Biochemist: The starting design is an antibody Fv: VH: QVQLVQSGAEVKKPGSSVKVSCKASGYTFTSYYMHWVRQAPGQGLEWIGAINPDSGNTVYNQKFQGRATITADKSTSTAYMELSSLRSEDTAVYYCAKDLYGLERAFDYWGQGTLVTVSS VL: QIQLTQSPSSLSASVGDRVTITCSASSSVKYMYWYQQKPGKAPKAWIYGAYNRASGVPSRFSGSGSGTDYTLTISSLQPEDFATYYCQQYHRYPLTFGGGTKVEIK

Its target is the uncharacterized Saccharomyces cerevisiae protein YLR179C: MSSAIVAKLNKEDIIKDTVKDLAFEILGELSVSYVDSDDIKLGNPMPMEATQAAPTIKFTPFDKSQLSAEDKLALLMTDPDAPSRTEHKWSEVCHYIITDIPVEYGPGGDIAISGKGVVRNNYIGPGPPKNSGYHRYVFFLCKQPKGADSSTFTKVENIISWGYGTPGAGAYDYIKENNLQLVGANYYMVENTTVDFNYDM

Predicted starting complex, target first:
Amino acid sequence: MSSAIVAKLNKEDIIKDTVKDLAFEILGELSVSYVDSDDIKLGNPMPMEATQAAPTIKFTPFDKSQLSAEDKLALLMTDPDAPSRTEHKWSEVCHYIITDIPVEYGPGGDIAISGKGVVRNNYIGPGPPKNSGYHRYVFFLCKQPKGADSSTFTKVENIISWGYGTPGAGAYDYIKENNLQLVGANYYMVENTTVDFNYDM
Amino acid sequence: QVQLVQSGAEVKKPGSSVKVSCKASGYTFTSYYMHWVRQAPGQGLEWIGAINPDSGNTVYNQKFQGRATITADKSTSTAYMELSSLRSEDTAVYYCAKDLYGLERAFDYWGQGTLVTVSS
Amino acid sequence: QIQLTQSPSSLSASVGDRVTITCSASSSVKYMYWYQQKPGKAPKAWIYGAYNRASGVPSRFSGSGSGTDYTLTISSLQPEDFATYYCQQYHRYPLTFGGGTKVEIK
């Protein structure tokens, strides 16, 4: 239910910290899953080592009539908590951008997000500093403007503050600048508990 | 502002030891690994080892195992690298470098370097 | 240990030229890192995560590649780009650097 998703995102400050004053409506469930792990559930903690390979991402609309076959979708992943939840001088960190995702339904009534479209920024797994606490890793699914030429979308060439040069800039600025419409969200939390100098990630 | 300030240049005789310091400021010292890298005159970069300043755990390049000792003092936010049994081929600039472990796996800030000259 | 082979070891080019520097790893690495070093100075982080420019790095610099083969490209060489560029892997200990590529401006 869209109201329950919005309420959770609002309670956990995702809207305040990353969406800000953007108008939006959640049109479905954004599913994110990692190998050998259950789907993420709006704000659950995840082990850092489980999140290092790109996840499987799917979207299940509540009502298919709100997306047309001509629509294209964009996926964004951001960390608003760099270097920590209380210090934001490197926020937001861009972790993933996929554009031009087609609206194509699988047997379960879901749209495959990962493995489709054009990867603009490769997946970078969560890597919060040791002793920085939990960081929120937020996924946004957006509808692109009809007929938009995605080659004109902002190029994110520095992941720190999404390259905007202003601490705290990120997904909001990208969505607004490229006229994207936010339609799905999910997030999880990661803290760095890795063993020293263990490089099997 | 992140800063790594190293101790001054040293002239040493073969067979002696040198201890280079690296004082960190502008970030949480215990949240990032500290690395040591050297560069002989006219040569490339060579990684010596690293320390987690919080735990004191270290890792060394096998080439330096037994001669290099990396330590950290949390109370002064200072890392140290000691190299023993010095030889003329240890003449180099020695750098400390902060790990960007929390965001990307890179050395985002470097000290200014410490020239160690080993001559008879 | 993972060996990194940079090519070329040195090059001379004119202002405005497109310059490409390559770095080949002896086994697959997840990311490649690049540093710029000017004479008498410490290295500076330049490209991390194969593609991401460090703060203050001009947009004429770009990184690309995956697996064992990575590149650093300067789209329009400027006089201030005279430096030595090093690749570095942070996939396995011991951490290793490429031999460097010295870029000289004609």

How does the antibody sit?

Structural biologist: All structures and binding effects here are computed, not measured. H: and L: mark the heavy and light chains, each numbered sequentially; target residues have no prefix.

CDR-H1 hydrogen-bonds to K89, K130 and N131. In CDR-H2, H:N52, H:S55 and H:N57 hydrogen-bond to D196, while H:Y33, H:A50, H:V59 and L:Y93 surround F197. CDR-H3 reaches I124 and G127, and L:R53 forms a salt bridge with E157. Each step is compared with the reference, the best design so far.

Biochemist: Does H:N52→R help or hurt binding?

Structural biologist: It is predicted to hurt badly. Asparagine hydrogen-bonds to D196 and rests against it; with arginine, no reliable pose emerges. Its charge complements aspartate, but it may be too long to fit.

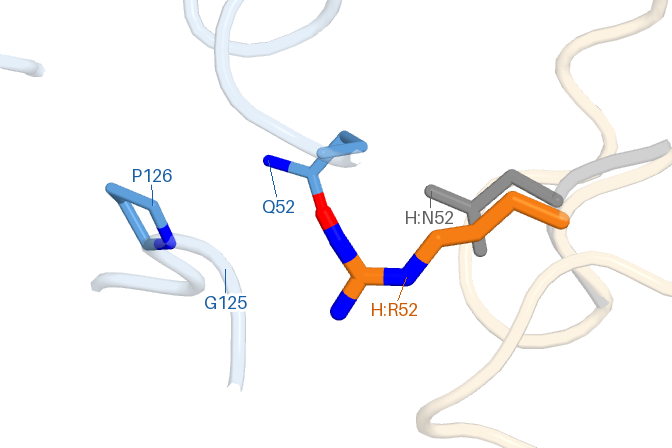
H:N52→R near Q52, G125 and P126, with the old binder overlaid on the new pose, the old side chain gray, the new orange and target residues blue. In every panel, a dashed line is a polar contact in that particular model; the text counts only contacts that most of the models share.

Biochemist: Is L:G49→A favourable?

Structural biologist: It is neutral in the prediction, so glycine stays. This CDR-L2 position has no steady target contact, and the added methyl only grazes I124.

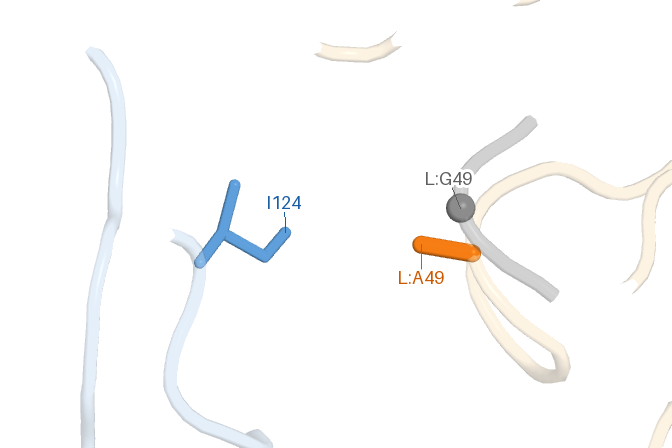
L:G49→A beside I124.

Biochemist: Is L:G49→N deleterious?

Structural biologist: No, predicted binding is about the same, and the reference stands. The amide brushes Y123, while H:E104 trades contact with I124 for F197.

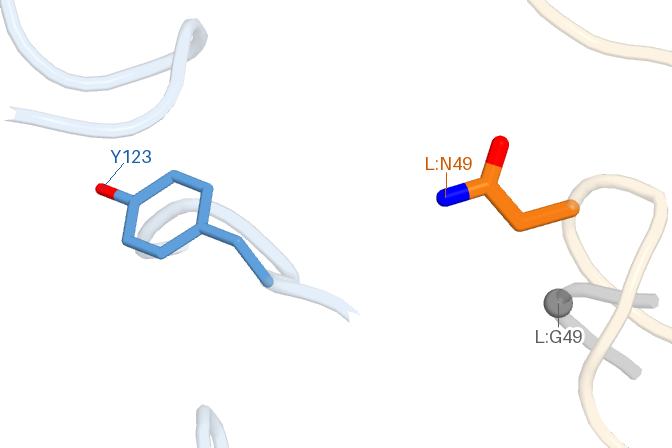
L:G49→N beside Y123.

Biochemist: Does L:G49→Y raise, lower or preserve binding?

Structural biologist: It raises predicted binding and becomes the reference. Tyrosine packs against I124, which H:E104 releases, and H:Y33 gains a hydrogen bond to D196. The ring probably covers a hydrophobic surface that glycine, alanine and asparagine hardly reach.

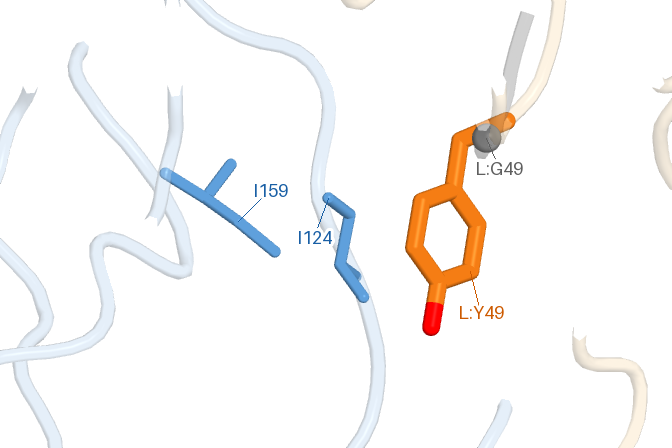
L:G49→Y with I124 and I159.

Biochemist: Does H:N57→Y help or hurt?

Structural biologist: It hurts greatly in the prediction. Asparagine lies against D196 and hydrogen-bonds to it, whereas the tyrosine variant cannot be placed with confidence. A bulky ring may crowd this polar cluster.

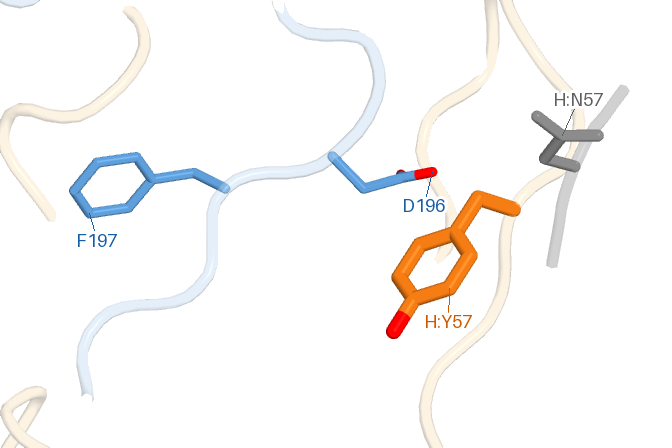
H:N57→Y with D196 and F197.

Biochemist: Is H:D54→L a favourable replacement?

Structural biologist: No, it is modelled as strongly unfavourable. This CDR-H2 aspartate hydrogen-bonds to N131, which leucine's side chain cannot do. The new pose is uncertain, so blaming that bond remains an inference.

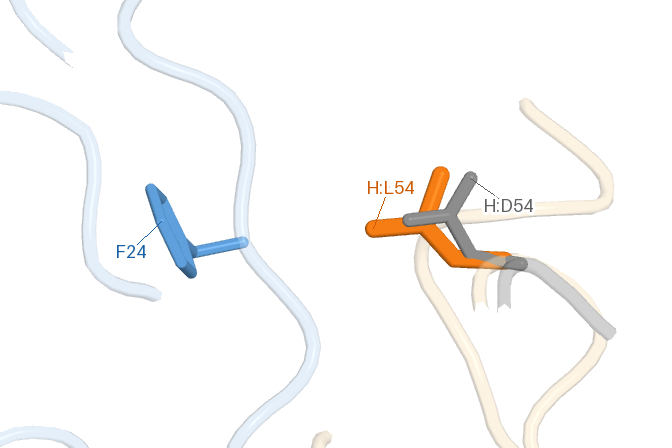
H:D54→L near F24, with the old binder overlaid on the new pose.

Biochemist: Is L:K30→H deleterious?

Structural biologist: No, it is computed to be neutral, and is not kept. In CDR-L1, lysine's hydrogen bond to the Q52 backbone gives way to histidine packing against Q52 and A53. The pose shifts: H:L100 gains W90 and P129, perhaps offsetting lost CDR-H1 backbone bonds to K89, K130 and N131.

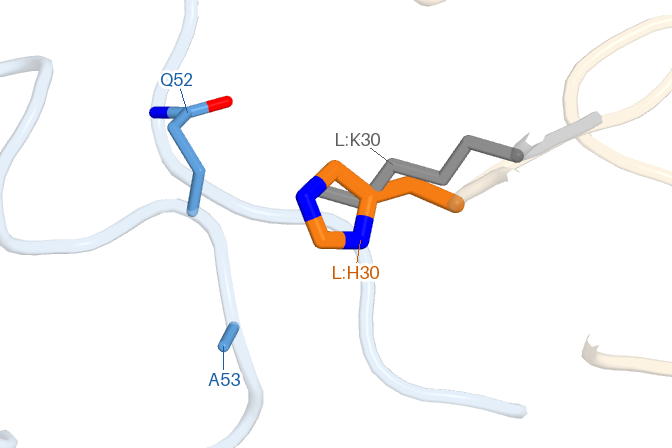
L:K30→H with Q52 and A53.

Biochemist: Does L:K30→R raise, lower or preserve binding?

Structural biologist: It raises modelled binding and joins L:Y49 in the reference. Arginine lies against Q52 instead of bonding to its backbone, and L:Y31 loses a hydrogen bond to the Y123 backbone. A flat, charged group on a long side chain may suit this spot, but histidine also packs here, so contacts alone do not explain the gain.

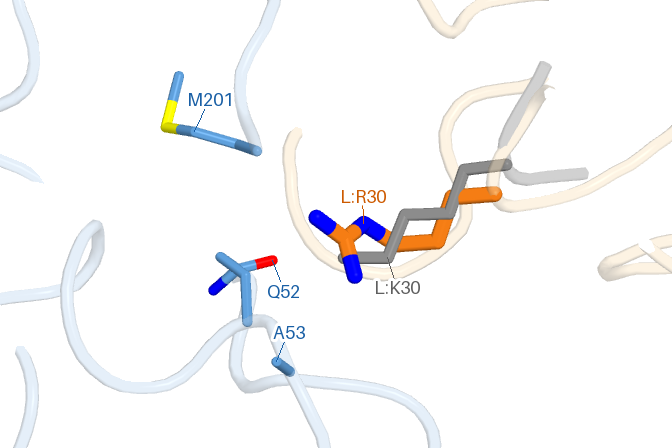
L:K30→R with Q52, A53 and M201.

Biochemist: Do H:Y33→L and H:V59→T together help or hurt?

Structural biologist: They are predicted to hurt. Both positions still touch F197, but leucine lacks tyrosine's packing against K130 and D196 and its hydrogen bonds to D196 and the F197 backbone. Neighbouring H:Y32 also loses W90 and P129. Removing tyrosine is the plausible cause, though this step does not separate the replacements.

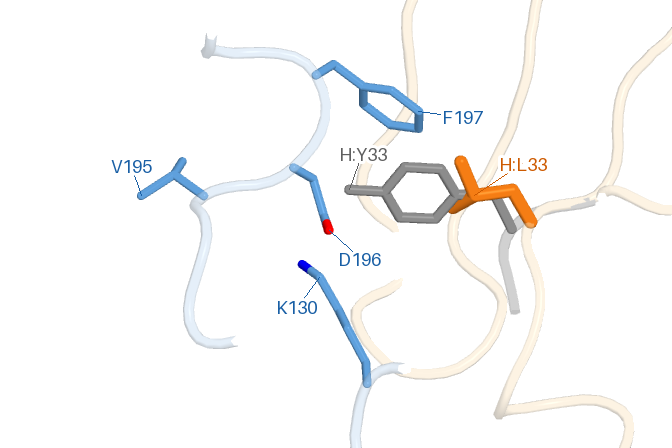
H:Y33→L with K130, V195, D196 and F197.

Biochemist: Is H:N57→D with L:Y51→T favourable?

Structural biologist: No, the prediction is very unfavourable, and the pose differs. H:D57 meets M201 instead of bonding to D196, and threonine loses tyrosine's packing against N122. Repulsion between the aspartates could contribute, as could the missing ring.

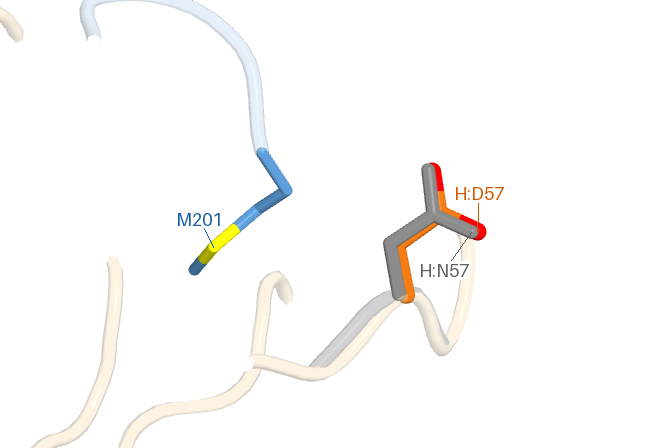
H:N57→D near M201, with the old binder overlaid on the new pose.

Biochemist: Is H:V59→A with H:L100→F deleterious?

Structural biologist: No, it is predicted to be slightly advantageous, and both enter the reference. Alanine keeps valine's contact with F197. In CDR-H3, phenylalanine reaches I160, where leucine has no steady partner, and L:Y48 gains contacts with N158 and I159. Extra hydrophobic packing may help, but neither replacement can be credited alone.

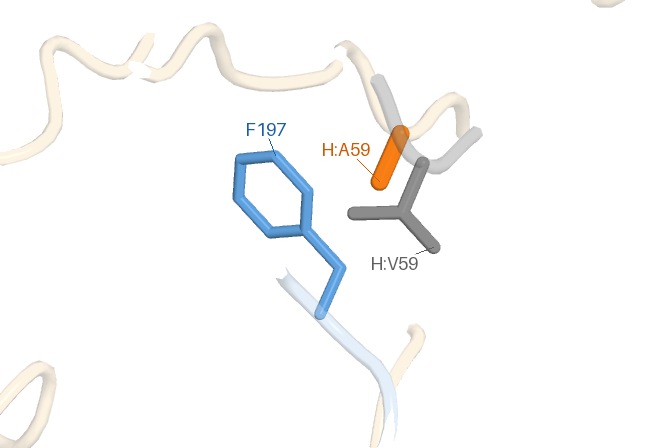
H:V59→A beside F197.

Biochemist: Does L:Y31→I raise, lower or preserve binding?

Structural biologist: It roughly preserves computed binding, so tyrosine stays. The ring only skims Y123, I124 and G125, while isoleucine settles against M201 in a shifted pose. New CDR-H3 contacts with K130, N192 and V93 may balance the loss of CDR-H1 backbone bonds.

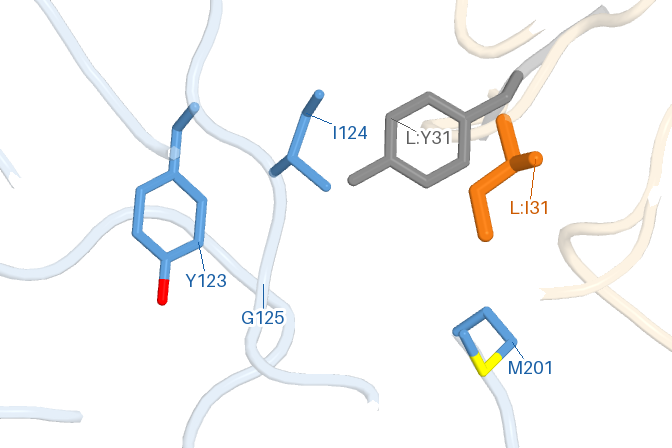
L:Y31→I with Y123, I124, G125 and M201.

Biochemist: Does H:T58→L help or hurt?

Structural biologist: It hurts predicted binding. Either residue at this CDR-H2 position scarcely reaches F197, so direct contact does not explain it. The effect may be indirect: H:Y101 changes partners, losing its hydrogen bond to D79, and L:R30 leaves Q52.

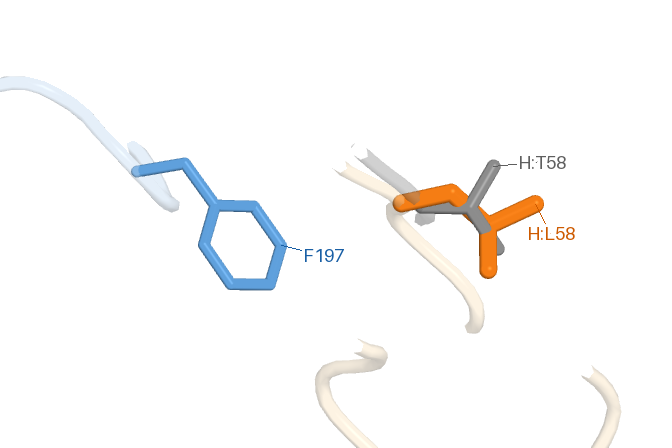
H:T58→L beside F197.

Biochemist: Is H:I51→V with H:N52→H favourable?

Structural biologist: No, it is computed to be highly unfavourable, with no trustworthy pose. H:I51 only grazes F197, whereas H:N52 bonds to D196. Given the arginine result, losing asparagine is the likelier cause, although valine may contribute.

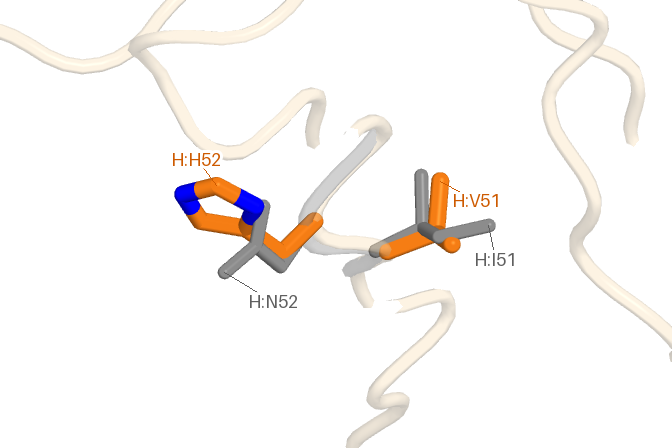
H:N52→H and H:I51→V, with the old binder overlaid on the new pose.

Biochemist: Which design ranks highest overall?

Structural biologist: The one carrying L:G49→Y, L:K30→R, H:V59→A and H:L100→F. It is predicted to bind far better than the start, with moderate confidence in its interface. Its sequence is: VH: QVQLVQSGAEVKKPGSSVKVSCKASGYTFTSYYMHWVRQAPGQGLEWIGAINPDSGNTAYNQKFQGRATITADKSTSTAYMELSSLRSEDTAVYYCAKDFYGLERAFDYWGQGTLVTVSS VL: QIQLTQSPSSLSASVGDRVTITCSASSSVRYMYWYQQKPGKAPKAWIYYAYNRASGVPSRFSGSGSGTDYTLTISSLQPEDFATYYCQQYHRYPLTFGGGTKVEIK

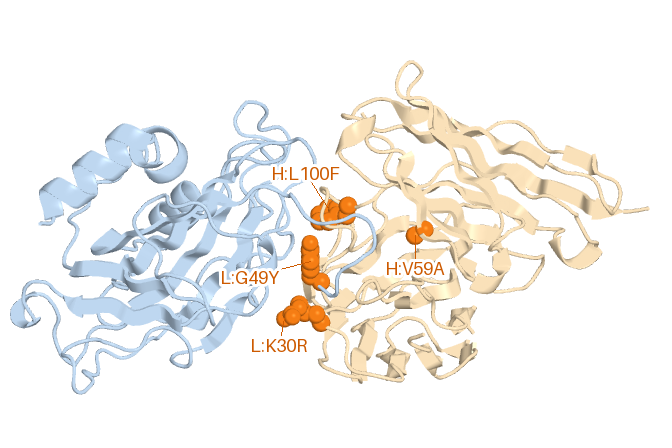
The whole final complex, with the target pale blue, the binder pale orange and side chains that differ from the start as orange spheres.

Biochemist: What does this target want from a binder?

Structural biologist: The predictions favour compact polar side chains in CDR-H2: uncharged H:N52, H:S55 and H:N57 around D196, and H:D54 bonding to N131. They favour tyrosine at H:33, which both packs and hydrogen-bonds, and nonpolar contact around F197, where alanine suffices at H:59, at least alongside H:F100. The best design also keeps the CDR-H1 backbone bonds, H:Y101 against D79, and salt bridges from L:R53 to E157 and L:R92 to D200.

The hydrophobic surface of I124, I159 and I160 appears to suit aromatic rings: tyrosine at L:49 and, less certainly, phenylalanine at H:100. Beside Q52, arginine is preferred at L:30.

The predictions argue against bulky residues at H:52 or H:57, leucine at H:54 or H:58, and probably a negative charge facing D196. New contacts that come with a shifted pose and lost CDR-H1 bonds bring no expected gain.